# Side-chain choices in a minibinder for a Mop domain protein

The target was a Mop domain-containing protein from Bacteroidota, and the sequence used may represent a single domain of it. Its binding site combined strands, neighbouring loops and a short helical stretch. Every structure and binding effect described here was predicted by computation, not measured.

Target sequence: MNSIQGKISSIETSGSLSLVGIETGAIHLTSIVIDTPDSLPLLKIGNEVQAIFKETEVAIGLEEKQKISLQNQLPGTVKRIEVSELLTKVVIQIETNEISSIITTKALQTLGLVEGMSVTALIKTNEIMISE

Starting minibinder, 93 residues: SRFEEVKRKLKALKEQGKQLGDGLGERFEKRFDEYAERVEANPQDEKAVREFESFLRRAIPALDYILEHVKAGLYDTAEFLARLFLKQTELSQ

The site included nonpolar strand residues (L17, I32, V33 and M129), loop residues such as S16, I34, D35, S39 and L40, and the helical pair N126 and E127. The binder met this surface with helices 3 and 4. A script chose the substitutions, and each candidate was compared with the working design, the best one found up to that point. All substitutions were in the binder.

## 1. Y65F and F80N

The candidate with Y65F in helix 3 and F80N in helix 4 ranked far worse. Y65 had lain against target S16, L17 and I34, whereas F65 touched G15, S16 and L17. F80 had rested on target N126, but the smaller, polar asparagine found no lasting partner. Binder E90 gained a salt bridge to target K54, while I66 lost target I34, and K87 and Q88 lost target M129. Reduced nonpolar packing may explain the result, though neither substitution was tested alone.

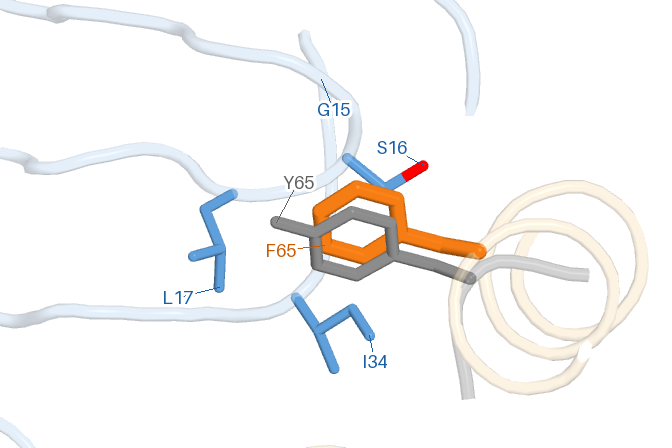
Y65F near target G15, S16, L17 and I34, with the old side chain gray, the new one orange and target residues blue. Here and below, any dashes link polar atoms that lie close in one sampled model; some don't hold up in repeat predictions, and the text doesn't count them.

## 2. A62L and Q88E

Combining A62L with Q88E was predicted to be very harmful. In helix 3, A62 had sat against target I34. In helix 4, Q88 had touched target V33 and M129 and hydrogen-bonded to the backbone of I128 and I130. The candidate could not be placed reliably on the target. Leucine may have been too bulky, or glutamate, which lacks glutamine's donor group, may have forfeited hydrogen bonds.

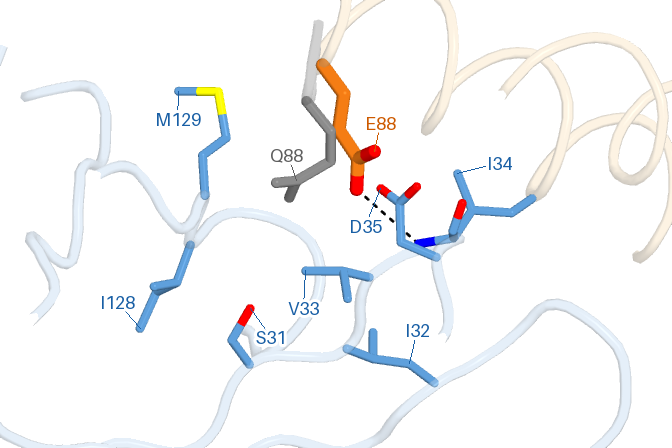
Q88E beside target V33, I34, I128 and M129.

## 3. R2L

R2L left predicted affinity essentially unchanged. Neither arginine nor leucine at this helix 1 position made a lasting target contact, which probably explains the tolerance. The starting sequence remained the working design.

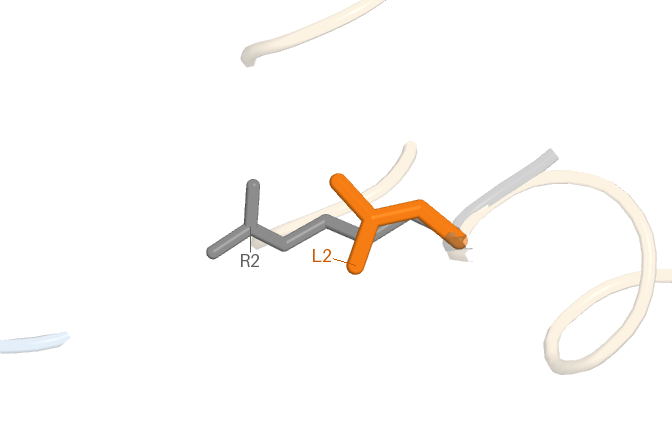
R2L, with no target residue near enough to draw.

## 4. F85A and Q88M

With F85A and Q88M, both in helix 4, predicted affinity decreased sharply, and no dependable binding arrangement emerged. Alanine removed the ring that had pressed on target I34. Methionine kept roughly the reach of glutamine but lacked the amide that had bonded to the target backbone. Either loss could have been responsible.

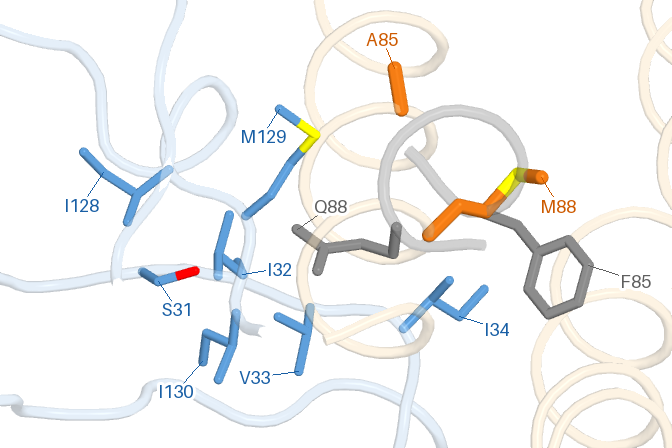
Q88M and F85A, laid onto the earlier design's pose, near target V33, I34, I128 and M129.

## 5. Q88K

On its own, Q88K underperformed badly in silico. Lysine still touched target V33 and M129, but its backbone hydrogen bonds went to N126 and I128 instead of I128 and I130. Binder K87 also came close to target K54, a pairing of like charges. That repulsion, or the cost of stripping water from a charged group at position 88, may have outweighed the retained contacts.

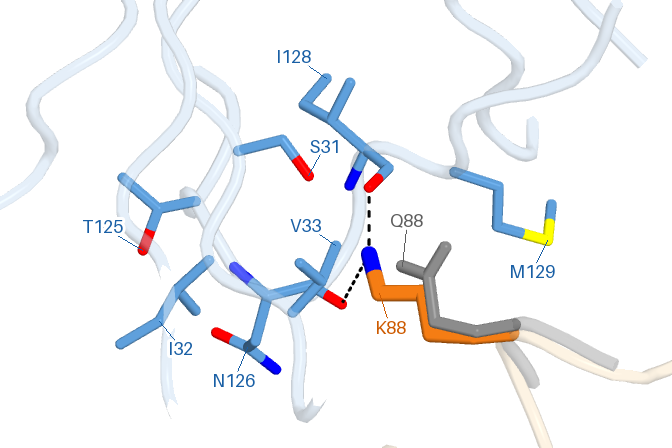
Q88K among target V33, N126, I128 and M129.

## 6. L84Q and K87E

The helix 4 pair L84Q and K87E was expected to reduce affinity. L84 had nestled among target I32, V33, I34 and N126. Glutamine still touched the latter two and hydrogen-bonded to the backbone of I32 and N126. Reversing the charge at 87 exchanged a salt bridge with target E127 for one with K54 and gave up contact with M129.

Binder Q88 gained hydrogen bonds to target I34 and D35, but A62, Y65 and I66 all lost hold of I34. The new polar bonds apparently did not repay the lost nonpolar packing.

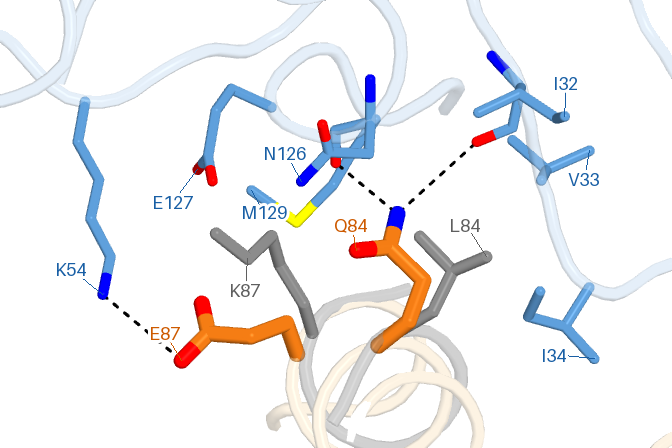
L84Q and K87E with target I32, I34, K54, N126 and E127.

## 7. F28V and E53K

F28V in helix 2, together with E53K in helix 3, ranked better. Neither position engaged the target consistently before or after, and the only contact change was that binder L84 drew away from target V33. The contacts therefore did not explain the gain. Both substitutions entered the working design.

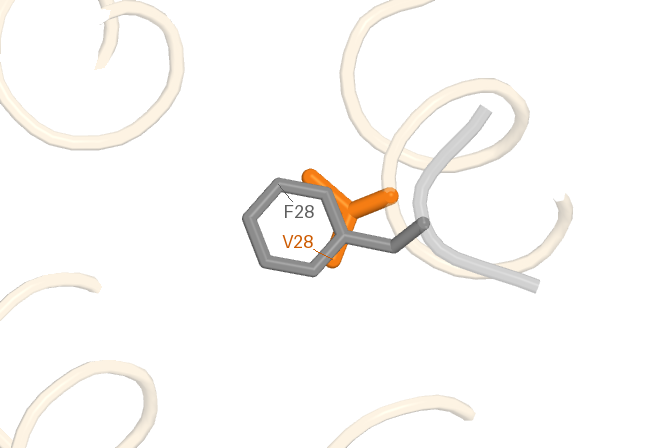
F28V, with no target residue within drawing range.

## 8. Q88N and E90K

Predicted affinity increased with Q88N and E90K. The shorter amide at 88 stayed against target V33, gave up M129, and hydrogen-bonded to the backbone of I34 instead of I128 and I130. In the loop after helix 4, E90 had only grazed target M129, and lysine had no regular partner. Binder L84 regained target V33.

Asparagine may have suited this spot by offering a neutral hydrogen-bonding group in less space, although its share could not be separated from that of E90K. Both were carried forward.

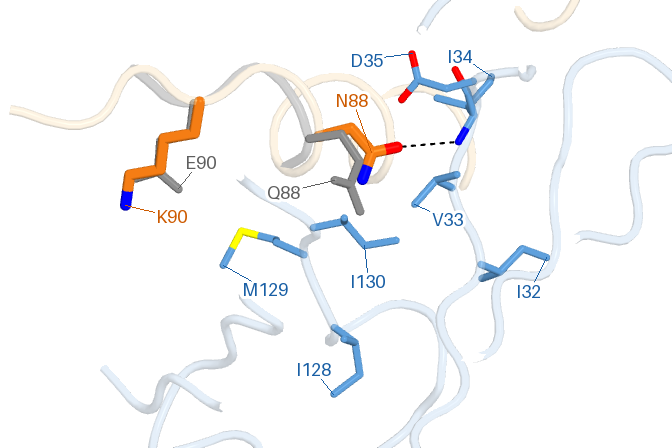
Q88N and E90K near target V33, I34, I128 and M129.

## 9. R58E and L84V

Introducing R58E and L84V was expected to reduce affinity greatly, and the bound position became uncertain. In helix 3, R58 had formed a salt bridge with target D35 and leaned on L40, so glutamate would probably have been repelled there. Valine shortened the side chain that had reached target I32, V33, I34 and N126. Both were plausible causes.

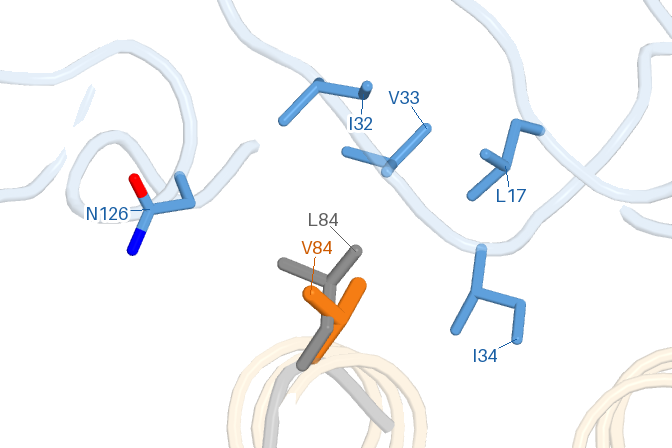
L84V, overlaid on the earlier design's pose, near target I32, V33, I34 and N126.

## 10. G25A

G25A was predicted to be harmless. Alanine generally favors a helix more than glycine does, but neither residue at this helix 2 position held a target contact, and no advantage appeared. The working design kept glycine.

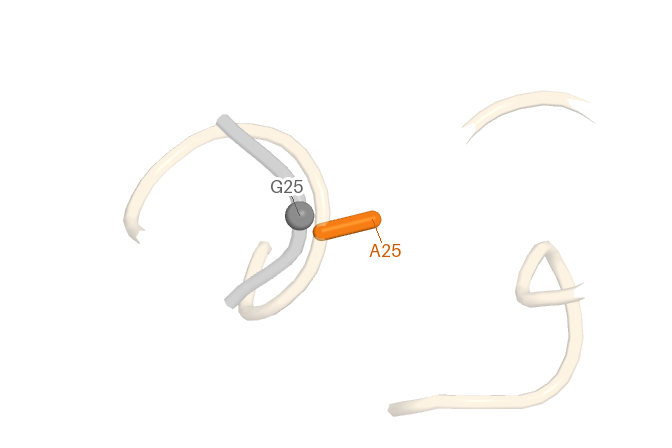
G25A, with no target residue close enough to show.

## 11. R57K

The R57K candidate ranked about level with the working design. Like arginine, lysine at this helix 3 position hydrogen-bonded to the backbone of target D38 and rested against S39. A long side chain ending in a positively charged donor seemed sufficient. With nothing gained, arginine stayed.

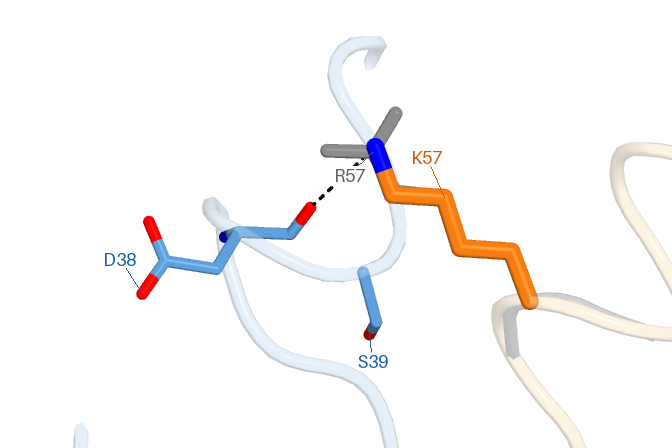
R57K beside target D38 and S39.

## 12. F80W

With F80W alone, the candidate outperformed the working design in silico. Phenylalanine had touched only target N126, while the larger indole ring reached I32 as well. Binder Y65 lost target I34 and K87 lost target M129, so the broader aromatic cover at 80 apparently outweighed both losses. This reading also fitted the poor showing of the candidate containing F80N. Tryptophan joined the working design.

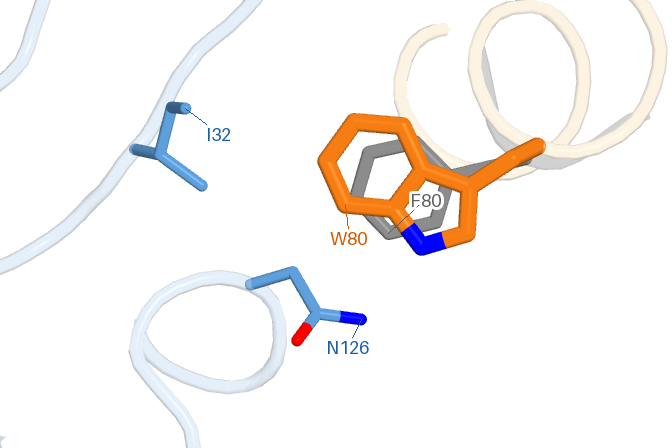
F80W against target I32 and N126.

## 13. R58N and L81R

Together, R58N and L81R were predicted to be severely harmful, leaving no credible placement on the target. Neutral asparagine could not reproduce the salt bridge from R58 to target D35. In helix 4, arginine put a charge where L81 had fitted against the nonpolar target residues L17 and I34. The pairing left open which mattered more.

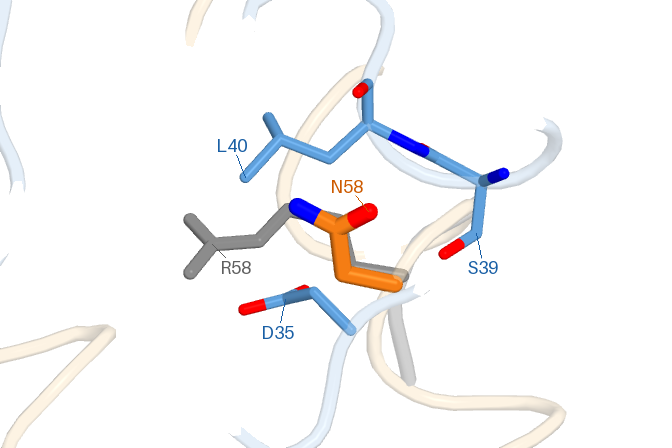
R58N, superimposed on the earlier design's pose, near target D35, S39 and L40.

## 14. R58K and Y65W

The candidate carrying R58K and Y65W ranked much worse and yielded no trustworthy complex. Lysine preserved the positive charge that had faced target D35 but changed its shape. Tryptophan enlarged the ring that had lain on target S16 and L17 and may have crowded them. This comparison could not assign the damage to either one.

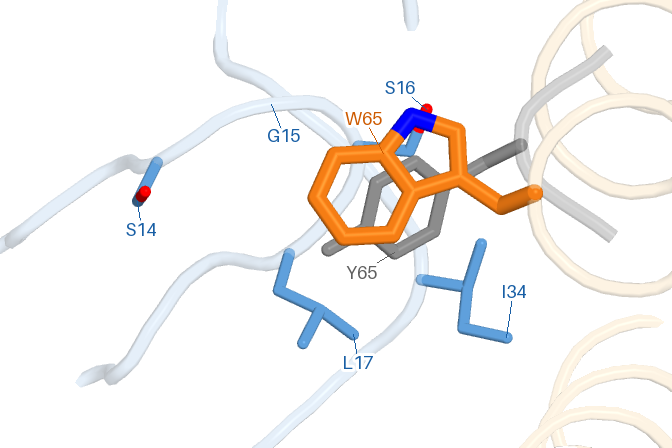
Y65W near target G15, S16, L17 and I34.

## 15. R2K and N88Q

R2K with N88Q underperformed in silico. Position 2 again stayed clear of the target. Glutamine at 88 kept the contact with target V33 and the backbone bond to I34, and it added packing on I34 and a hydrogen bond to D35. Binder Y65 and K87 also recovered target I34 and M129, respectively.

These extra contacts did not explain the decline. Because position 2 had tolerated leucine, the return to glutamine was the likelier cause, though it was not isolated.

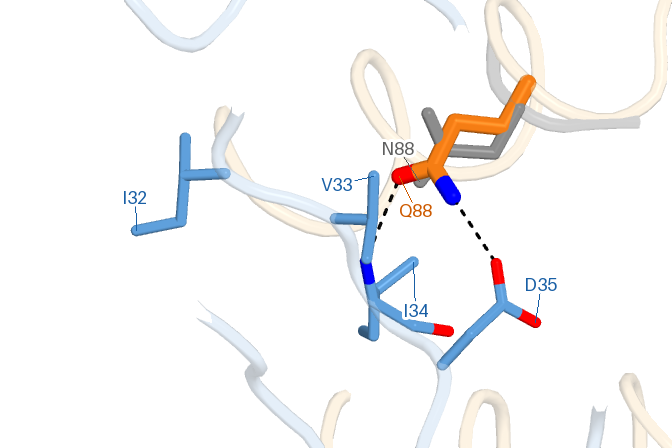
N88Q beside target V33, I34 and D35.

## 16. R58K

R58K by itself decreased predicted affinity steeply. Lysine retained both the salt bridge to target D35 and the contact with L40, while binder K90 came near the like-charged target K54. The contacts explained little of so large a drop. Arginine's flat guanidinium group can grip a carboxylate with paired hydrogen bonds, and that geometry may have mattered beyond charge. This would also fit the poor results of the earlier candidates that replaced R58.

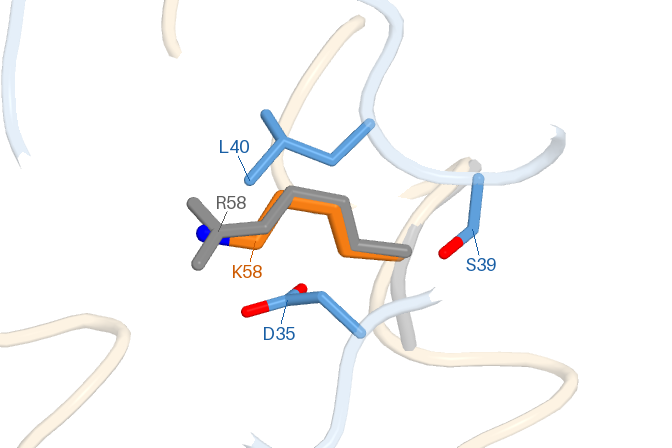
R58K with target D35, S39 and L40.

## 17. R57K and L84I

Pairing R57K with L84I ranked far worse. K57 reproduced arginine's contacts with target D38 and S39. I84 kept target V33, I34 and N126 and added I32, and binder Y65 and K87 regained target I34 and M129. However, binder N88 moved to target M129, losing V33 and its backbone bond to I34.

Since R57K had been harmless in an earlier working design, L84I was the more probable cause. Isoleucine, like valine, branches next to the backbone, and this shape may have disturbed the seating of helix 4.

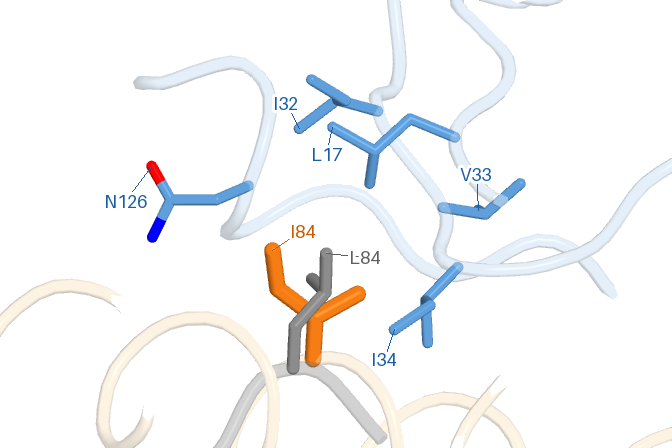
L84I among target L17, I32, V33, I34 and N126.

## 18. R58E and Y65D

Predicted affinity decreased drastically with R58E and Y65D, and the model could not settle on a bound orientation. Glutamate again replaced the partner of target D35 with a like charge. Aspartate substituted a small, charged group for the ring that had covered target S16 and L17. Either could have undermined the attachment of helix 3.

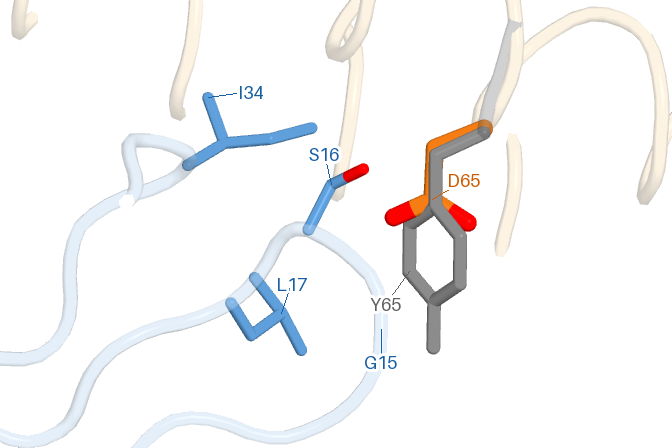
Y65D, placed on the earlier design's pose, near target G15, S16, L17 and I34.

## 19. R57L

R57L was predicted to be harmful. Leucine still rested on target S39, but its hydrocarbon side chain could not make the hydrogen bond to the D38 backbone. Lysine had kept that bond at no predicted cost, which suggested that this position needed a donor. The working design retained arginine.

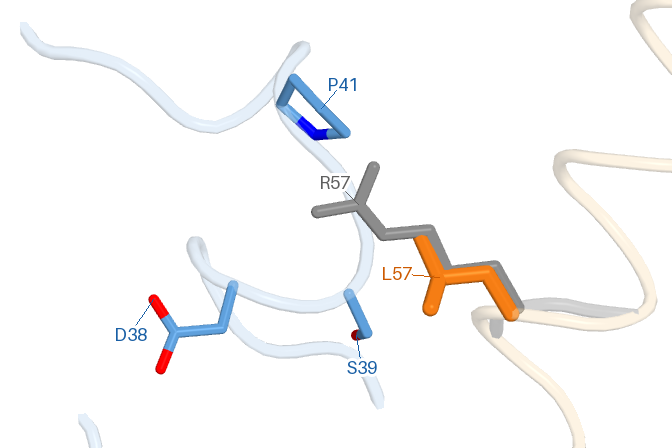
R57L beside target D38, S39 and P41.

## The resulting design

The best design overall was candidate 12, carrying F28V, E53K, F80W, Q88N and E90K. It ranked far better than the starting sequence, and its interface was predicted with confidence.

Final sequence: SRFEEVKRKLKALKEQGKQLGDGLGERVEKRFDEYAERVEANPQDEKAVREFKSFLRRAIPALDYILEHVKAGLYDTAEWLARLFLKNTKLSQ

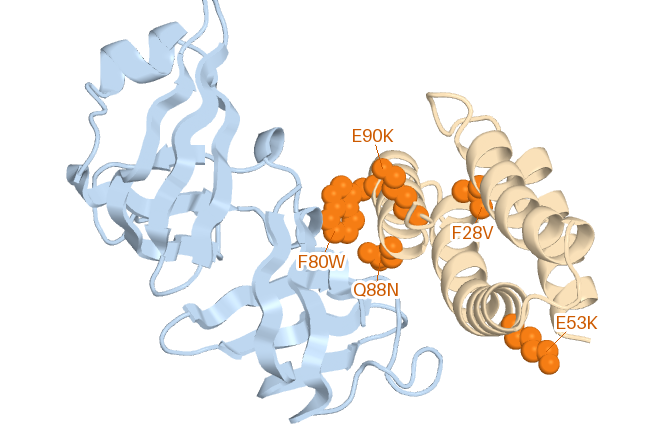
The whole final complex, with the target pale blue, the binder pale orange and the side chains that differ from the start shown as orange spheres.

## What the predictions favored for this target

The predictions favored a nonpolar cluster around target I34, supplied by binder A62, I66, L81, L84 and F85. Leucine appeared to suit position 84 best, and every candidate that altered this cluster ranked worse, although each also carried a second substitution. Aromatic rings flanked it, with Y65 on target S16 and L17 and the large W80 spanning I32 and N126.

The favored polar contacts were specific. Position 58 called for arginine facing target D35, while position 57 accepted arginine or lysine as a donor to the D38 backbone. Position 88 did best with a neutral amide, probably asparagine, bonded to the I34 backbone. Binder K87 paired with target E127, and P61 made a backbone hydrogen bond to target S16, though neither contribution was tested separately.

The predictions argued against replacing R58, even with lysine, and against lysine at 88 or leucine at 57. They also suggested avoiding polar or β-branched residues at 84, small polar residues in place of the aromatic rings, and positive charges close to target K54. Additional contacts were no guarantee of higher predicted affinity, and the shape and chemistry of each side chain appeared to matter more.